# Mutating a nanobody against an Amycolatopsis transcriptional regulator

The target is a winged helix-turn-helix transcriptional regulator from Amycolatopsis.

Target sequence: MTNKPDDLLGYVYEWLADQLTERIKSGDLPPMAPLPAERNLAAAYGVSLGTARHATRVLRKRGLVITVRSKGTYVAPQEPDQQ

Starting nanobody, numbered sequentially like the target: EVQLVESGGGLVQAGGSLRLSCAASGFTLSSADTTWYRQAPGKEREWVAAIESDGSTYYADSVKGRFTISRDNSKNTVYLQMNSLKPEDTAVYYCNVDEIKNGRVVEDYWGQGTQVTVSS

The two are predicted to dock like this:
């Protein structure tokens, strides 16, 4: 389910960050996989471009993705649970 | 040793303009991502605008078209130009700077905030 709830009272970017976190945990977005472009994330989840970019920033702060300048954003290599 | 000092807040009439500044010391802003947040009384802190180290900018929907974020690398300062201000923009504005190494946020820093009050 990629739809934003119609009556979401919290910040949309947090909801989107949680949706993407679940996809990473489930393996739908495996380590080293590229995240979809922010415009595509925005369209897929029904959010604005700025919201999609901020959600990606939240994932980065969580350590779930890395950003490689001029290449894009990727699911972090090597899982954070290093024992 | 990293310090962020916001300034430029104040009281302004609706429809007016203000320019906020976030001046950094102990850290170079051109190698970081800088974000403005705001918090009104009784509300959660809200993201407003961001400028990435490569100069890319993006905005929350509530301010797009009215606010412009920019950076002056020679002064190590990020600005938020706020035009067409509304009473709903009344809040304390904070700058937040993410230190990035190897594509990861390794530390972030916050300023003390600057008050913006927009009267009707």
């Amino acid at each position: 389910m990629t739809n934003k709830p119609d009556d979401l009272l919290g910040y949309v970017y947090e909801w989107l960050a949680d949706q993407l976190t679940e996809r990473i945990k489930s393996g739908d977005l495996p380590p080293m996989a590229p995240l979809p472009a922010e415009r595509n994330l925005a369209a897929a989840y029904g959010v604005s471009l700025g919201t999609a970019r901020h959600a990606t920033r939240v994932l980065r702060k969580r350590g779930l993705v890395i950003t490689v300048r001029s290449k894009g954003t990727y699911v972090a290599p090597q899982e954070p649970d290093q024992q | 040793e990293v310090q962020l000092v916001e300034s430029g807040g104040g009281l302004v009439q609706a429809g007016g303009s203000l320019r906020l500044s976030c001046a950094a010391s102990g850290f170079t802003l051109s190698s970081a991502d800088t974000t403005w947040y705001r918090q009104a009384p009784g509300k959660e802190r809200e993201w407003v605008a961001a400028i990435e180290s490569d100069g890319s900018t993006y905005y929350a929907d509530s301010v797009k078209g009215r606010f412009t974020i920019s950076r002056d690398n020679s002064k190590n300062t990020v600005y938020l130009q706020m035009n067409s201000l509304k009473p709903e923009d009344t809040a304390v504005y904070y700058c937040n700077v993410d230190e990035i190494k190897n594509g990861r946020v390794v530390e972030d820093y916050w300023g003390q905030g600057t008050q913006v009050t927009v009267s009707s």

All structures and effects described here are computed, and none has been measured.

## Round 1: S56R

Binder S56 sits in CDR2. The starting design, our first template, has no reliable pose, so the serine's contacts are unknown. Checked in silico, S56R looks like a wash. The arginine variant also lacks a credible binding mode, and the template stays as it is.

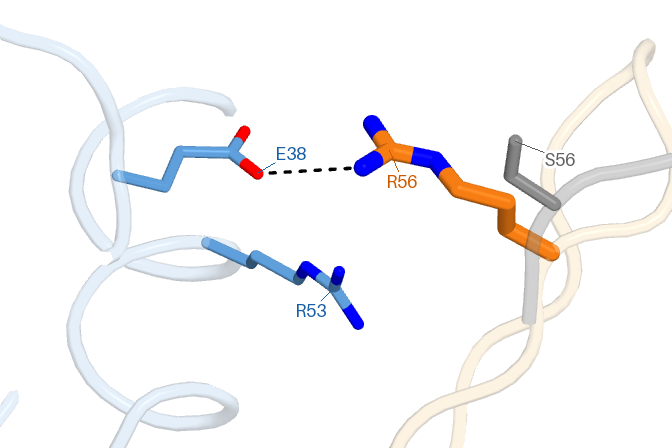
S56R near target E38 and R53, with the old side chain in gray, the new one in orange and target residues in blue. Throughout, dashed lines are the polar contacts of just the one model drawn; the text follows the consensus of the predictions, so the two can differ.

## Round 2: Y58N

Y58, also in CDR2, likewise has no assignable contacts. Introducing Y58N is predicted to raise binding to the target. A pose emerges in which N58 hydrogen-bonds to the backbone of target G50 and rests against G50 and R53. A small amide can probably approach this backbone more easily than a tyrosine ring. Y58N joins the template.

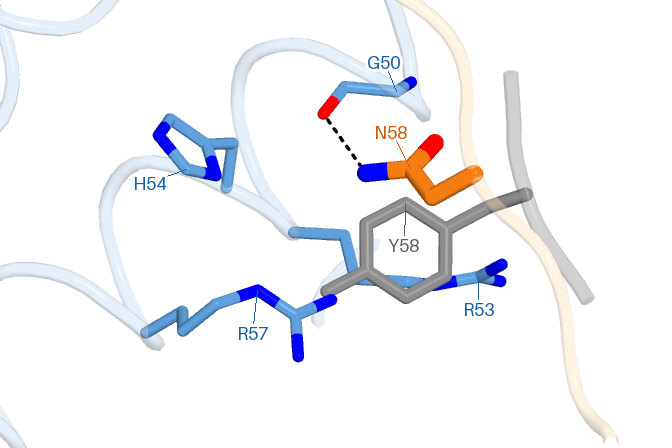
Y58N with target G50, R53, H54 and R57.

## Round 3: V105I

V105 in CDR3 leans on target R60 and K61. If we introduce V105I, what we expect to see is looser binding. The pose becomes uncertain, and the contacts do not explain why one extra carbon should matter in this template. We keep valine.

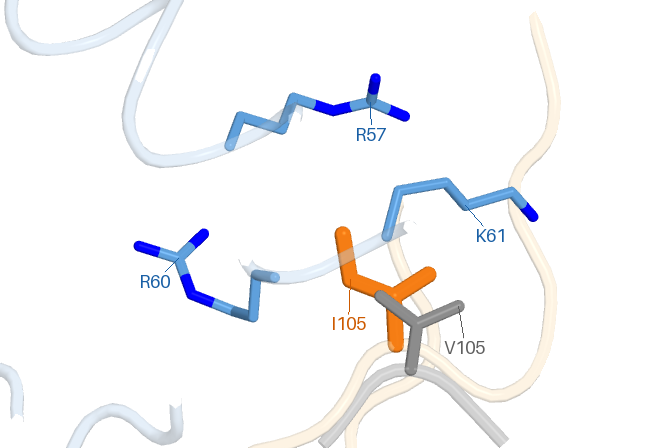
V105I with target R57, R60 and K61.

## Round 4: R104N

R104 in CDR3 lies against I66, on a strand of the target. The computed verdict on R104N is greatly reduced binding, with no dependable pose. Arginine offers a long, flexible stem and a positive tip, and losing either could matter. The template keeps R104.

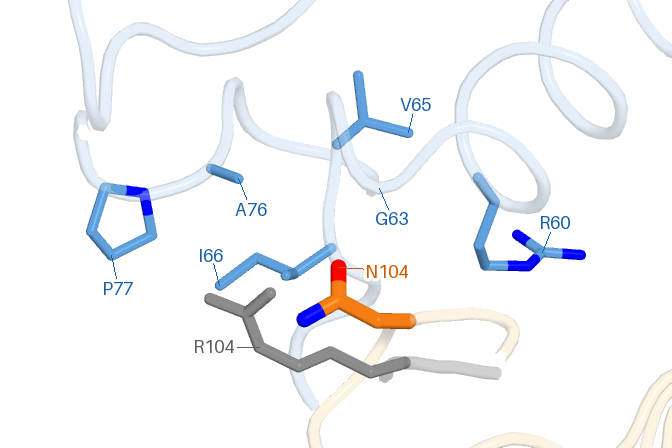
R104N with target R60, V65, I66 and P77.

## Round 5: G103S

G103 in CDR3 makes a backbone-to-backbone hydrogen bond with target T67. Carrying G103S, the binder is predicted to attach less firmly, and it can no longer be placed with confidence. Glycine allows backbone angles that other residues resist, which the loop may need to meet the target's strand. Glycine stays.

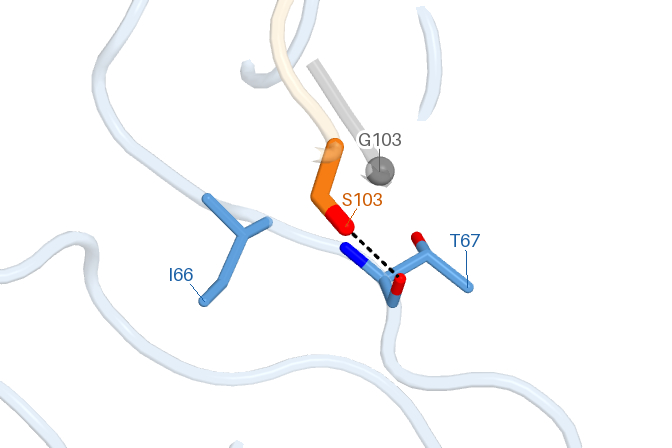
G103S with target I66 and T67.

## Round 6: D33S+D98G+R104L

D33 in CDR1 forms a salt bridge with target R60. In CDR3, D98 touches and pairs with target K61, while R104 contacts target I66. With D33S+D98G+R104L, the modelled binder may well bind far less avidly. No clear pose survives. Stripping acids from a basic surface is a plausible cause, but the mutations cannot be judged separately. None is kept.

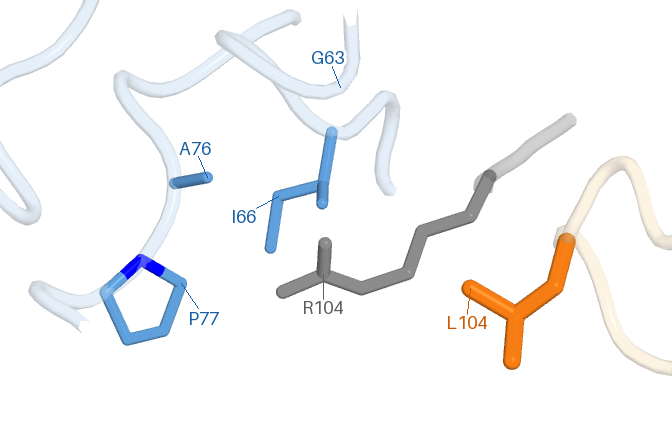
R104L laid onto the template's pose, with target G63, I66, A76 and P77.

## Round 7: T35I

T35 in CDR1 only grazes target H54 and R57. Checked in silico, T35I looks like a binder upgrade. I35 settles against target R57, and its larger, nonpolar side chain probably covers the arginine's stem better. Meanwhile, binder N58 leaves target G50 and hydrogen-bonds to R57. T35I enters the template.

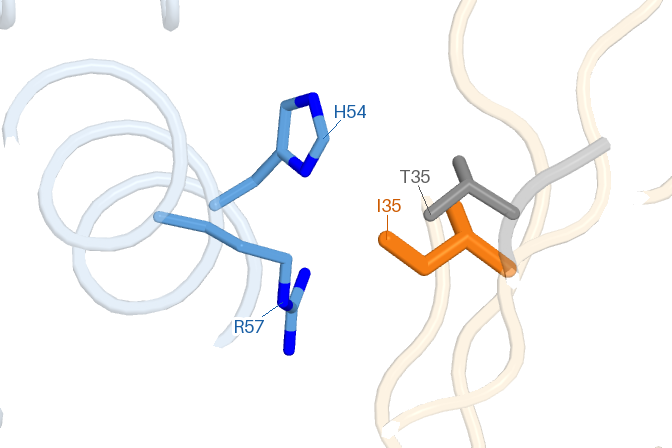
T35I with target H54 and R57.

## Round 8: D108K

D108 in CDR3 lightly brushes target K61. Introducing D108K is expected to lower binding to the target. The binder adopts a different pose, in which K108 finds no lasting partner. Reversing the charge beside a target lysine may make the earlier arrangement unfavorable. We retain D108.

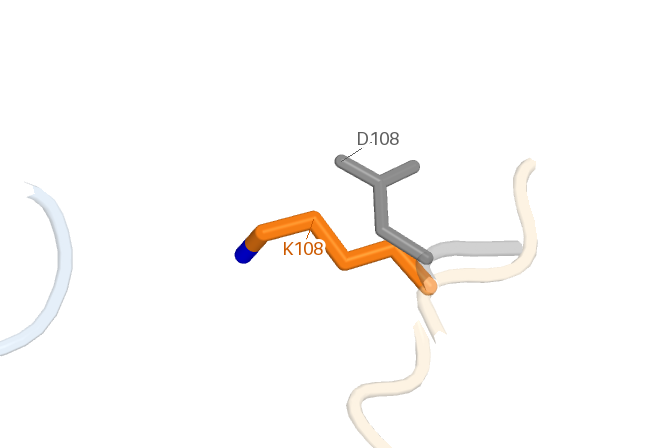
D108K with the old binder laid onto the new pose, where no target residue is close enough to be drawn.

## Round 9: G103K+R104F+D108R

In CDR3, G103 bonds to the backbone of target T67, R104 meets target I66, and D108 skims target K61. If we introduce G103K+R104F+D108R, the prediction is much looser binding, without a trustworthy pose. Each position has already fared poorly when changed alone, so all three could contribute. The template is unchanged.

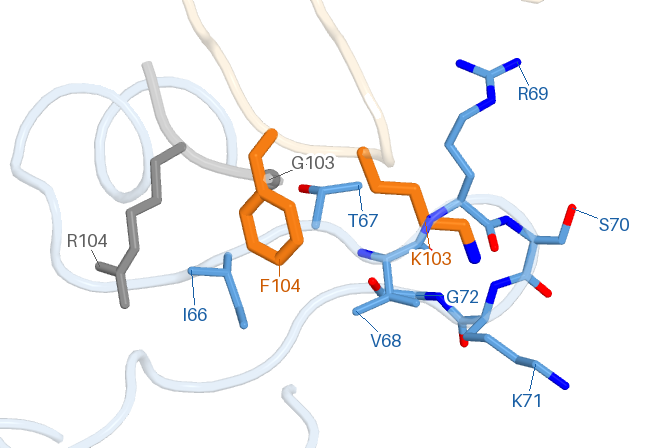
R104F and G103K laid onto the template's pose, with target I66, T67, V68 and R69.

## Round 10: N96D

N96 in CDR3 hydrogen-bonds to target K61. The verdict on N96D is sharply reduced predicted binding, and the pose is lost. An acid might seem a natural partner for lysine, so this contact does not explain the result. Perhaps another charge near binder D98 and D108 is hard to accommodate. Asparagine remains.

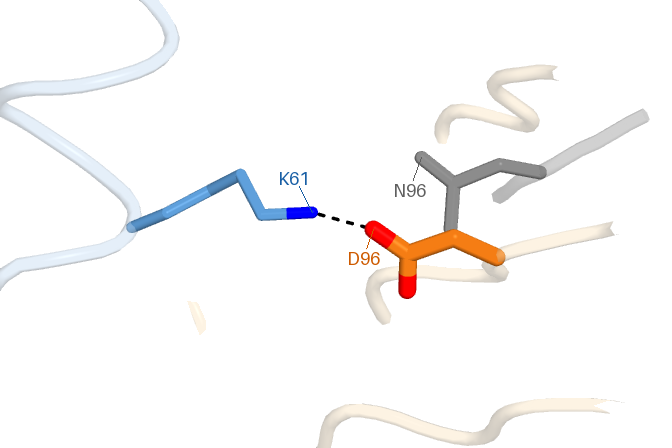
N96D with target K61.

## Round 11: D33A+D98L+V105I

In the current template, D33 pairs with target R57, D98 touches and pairs with target K61, and V105 leans on target R60. Carrying D33A+D98L+V105I, the binder is modelled to attach far less firmly, with no settled pose. As in round 6, both acids disappear. That suggests their salt bridges matter, though neither is tested alone. We discard the set.

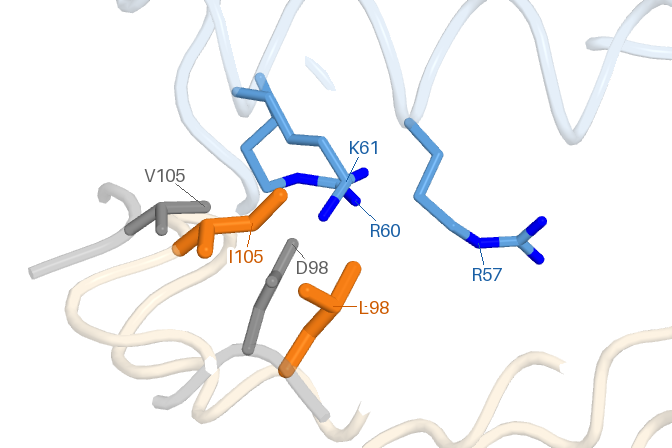
V105I and D98L laid onto the template's pose, with target R57, R60 and K61.

## Round 12: R104Y

Binder R104 still rests on target I66. With R104Y, the binder may well bind much less avidly, according to the prediction. The variant has no convincing pose. An aromatic ring could in principle cover isoleucine, but it seems a poor substitute for a flexible, charged chain here. Arginine stays.

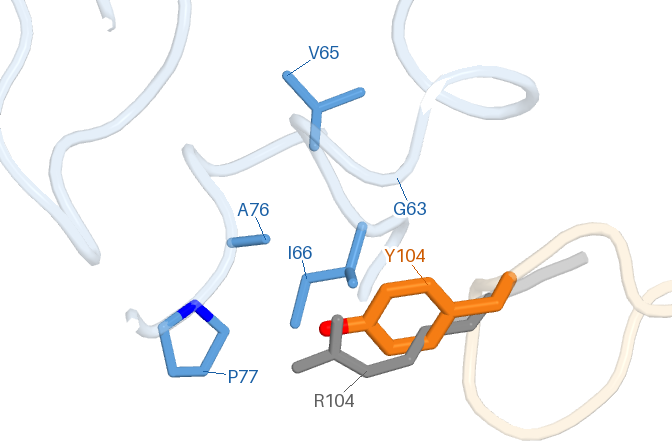
R104Y with target V65, I66, A76 and P77.

## Round 13: I35Q+A50E+R104Q

I35 lies against target R57, which A50 in CDR2 just reaches, and R104 contacts target I66. Checked in silico, I35Q+A50E+R104Q looks like a severe binder downgrade. The pose is unresolved. Longer polar side chains might crowd target R57, but the loss of binder R104 could be enough by itself. None is carried forward.

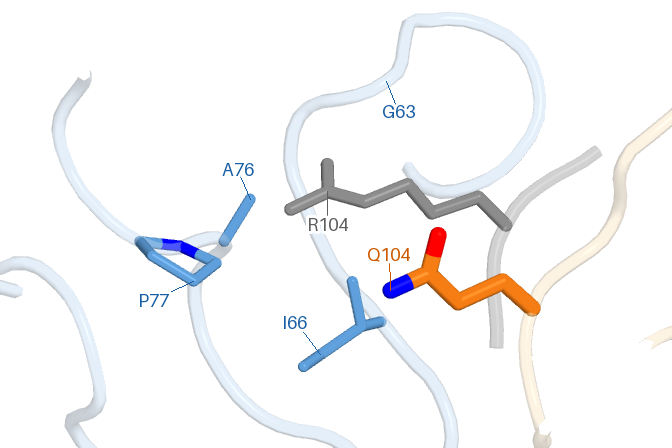
R104Q laid onto the template's pose, with target G63, I66, A76 and P77.

## Round 14: R104W

This mutation puts the largest aromatic side chain where R104 meets target I66. Introducing R104W is predicted to lower binding steeply, leaving no reliable pose. Small polar and large aromatic replacements now fare alike, which points to arginine's combination of reach, flexibility and charge. The I66 contact alone does not account for so strict a preference. R104 is retained.

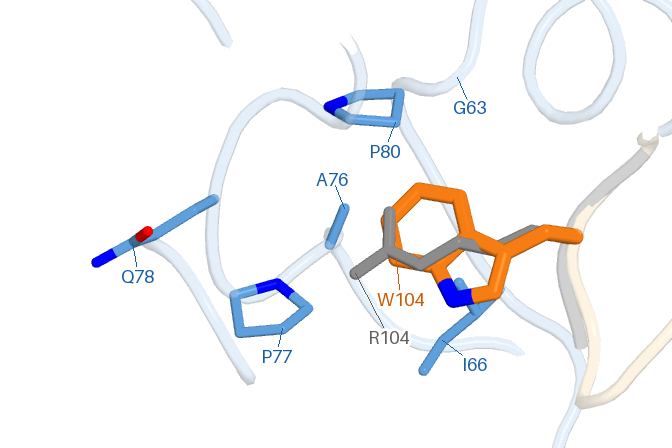
R104W with target I66, A76, P77 and P80.

## Round 15: S56R+D98E+V105I

S56 has no consistent partner, D98 touches and pairs with target K61, and V105 contacts target R60. If we introduce S56R+D98E+V105I, what we expect to see is tighter binding.

R56 forms a salt bridge with target E38 and lies along target R53, despite their like charges. E98 contacts and pairs with both target R57 and K61, probably helped by glutamate's extra length. I105 touches target R60 and K61. Elsewhere, binder D33 now nestles against target R57, and binder N58 gives up its R57 hydrogen bond to return to target G50.

All three mutations enter the template, and none can take sole credit. On earlier templates, S56R alone is neutral and V105I alone is unfavorable, so a mutation's value may depend on its surroundings.

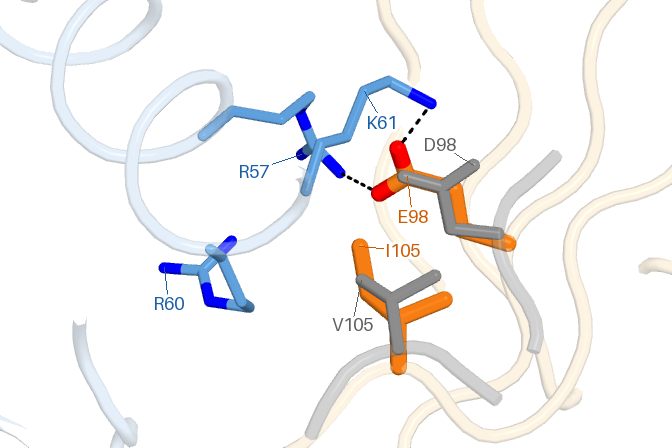
D98E and V105I with target R57, R60 and K61.

## Round 16: G103L

Binder G103 retains its backbone hydrogen bond with target T67. The computed verdict on G103L is greatly reduced binding. L103 contacts target I66 and V68, but the T67 bond is gone. As with serine, a side chain here probably disturbs the loop's backbone, and the new nonpolar contacts do not compensate. We keep glycine.

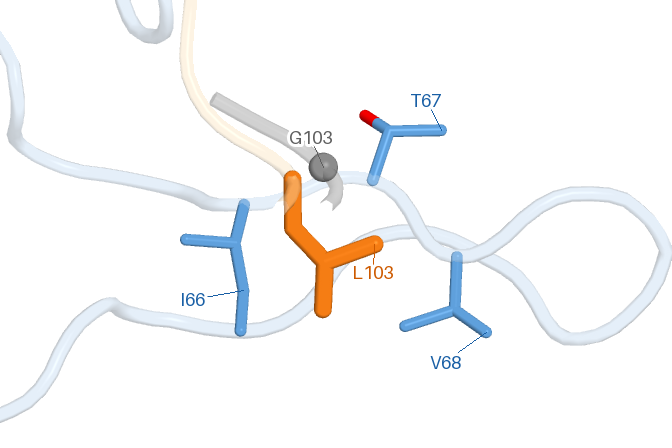
G103L with target I66, T67 and V68.

## The resulting design

The best design is the round 15 template, carrying T35I+S56R+Y58N+D98E+V105I. It is predicted to bind far better than the start, although confidence in its interface is only moderate.

Final sequence: EVQLVESGGGLVQAGGSLRLSCAASGFTLSSADTIWYRQAPGKEREWVAAIESDGRTNYADSVKGRFTISRDNSKNTVYLQMNSLKPEDTAVYYCNVEEIKNGRIVEDYWGQGTQVTVSS

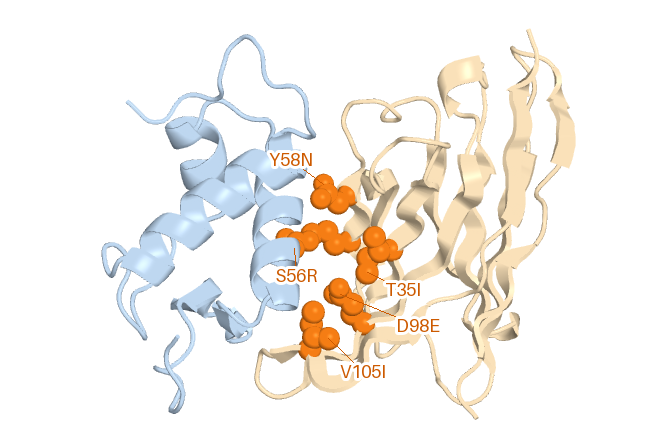
The whole final complex, with the target in pale blue, the binder in pale orange and side chains that differ from the start as orange spheres.

## What this target wants from a binder

The predictions favor acids facing the target's basic helix at R57 and K61. Binder D33, E52 and E98 pair with R57, while E98 and D108 pair with K61, which also hydrogen-bonds to neutral binder N96. Aliphatic side chains complete this patch, with binder I35 against R57 and I105 against R60 and K61.

In CDR2, they favor a small amide at position 58 beside target G50, and accommodate an arginine at 56 that reaches target E38. At the target's I66 and T67, they favor binder R104 and G103. The binder's framework adds contacts that no round tests, including W47 against target Y13, G50 and H54, Y37 against target H54, and E46 against target Y11.

The predictions argue against replacing binder G103 or R104, placing a positive charge at 108 or an aspartate at 96, and removing the acids at 33 and 98 together, although that last change is seen only alongside other mutations.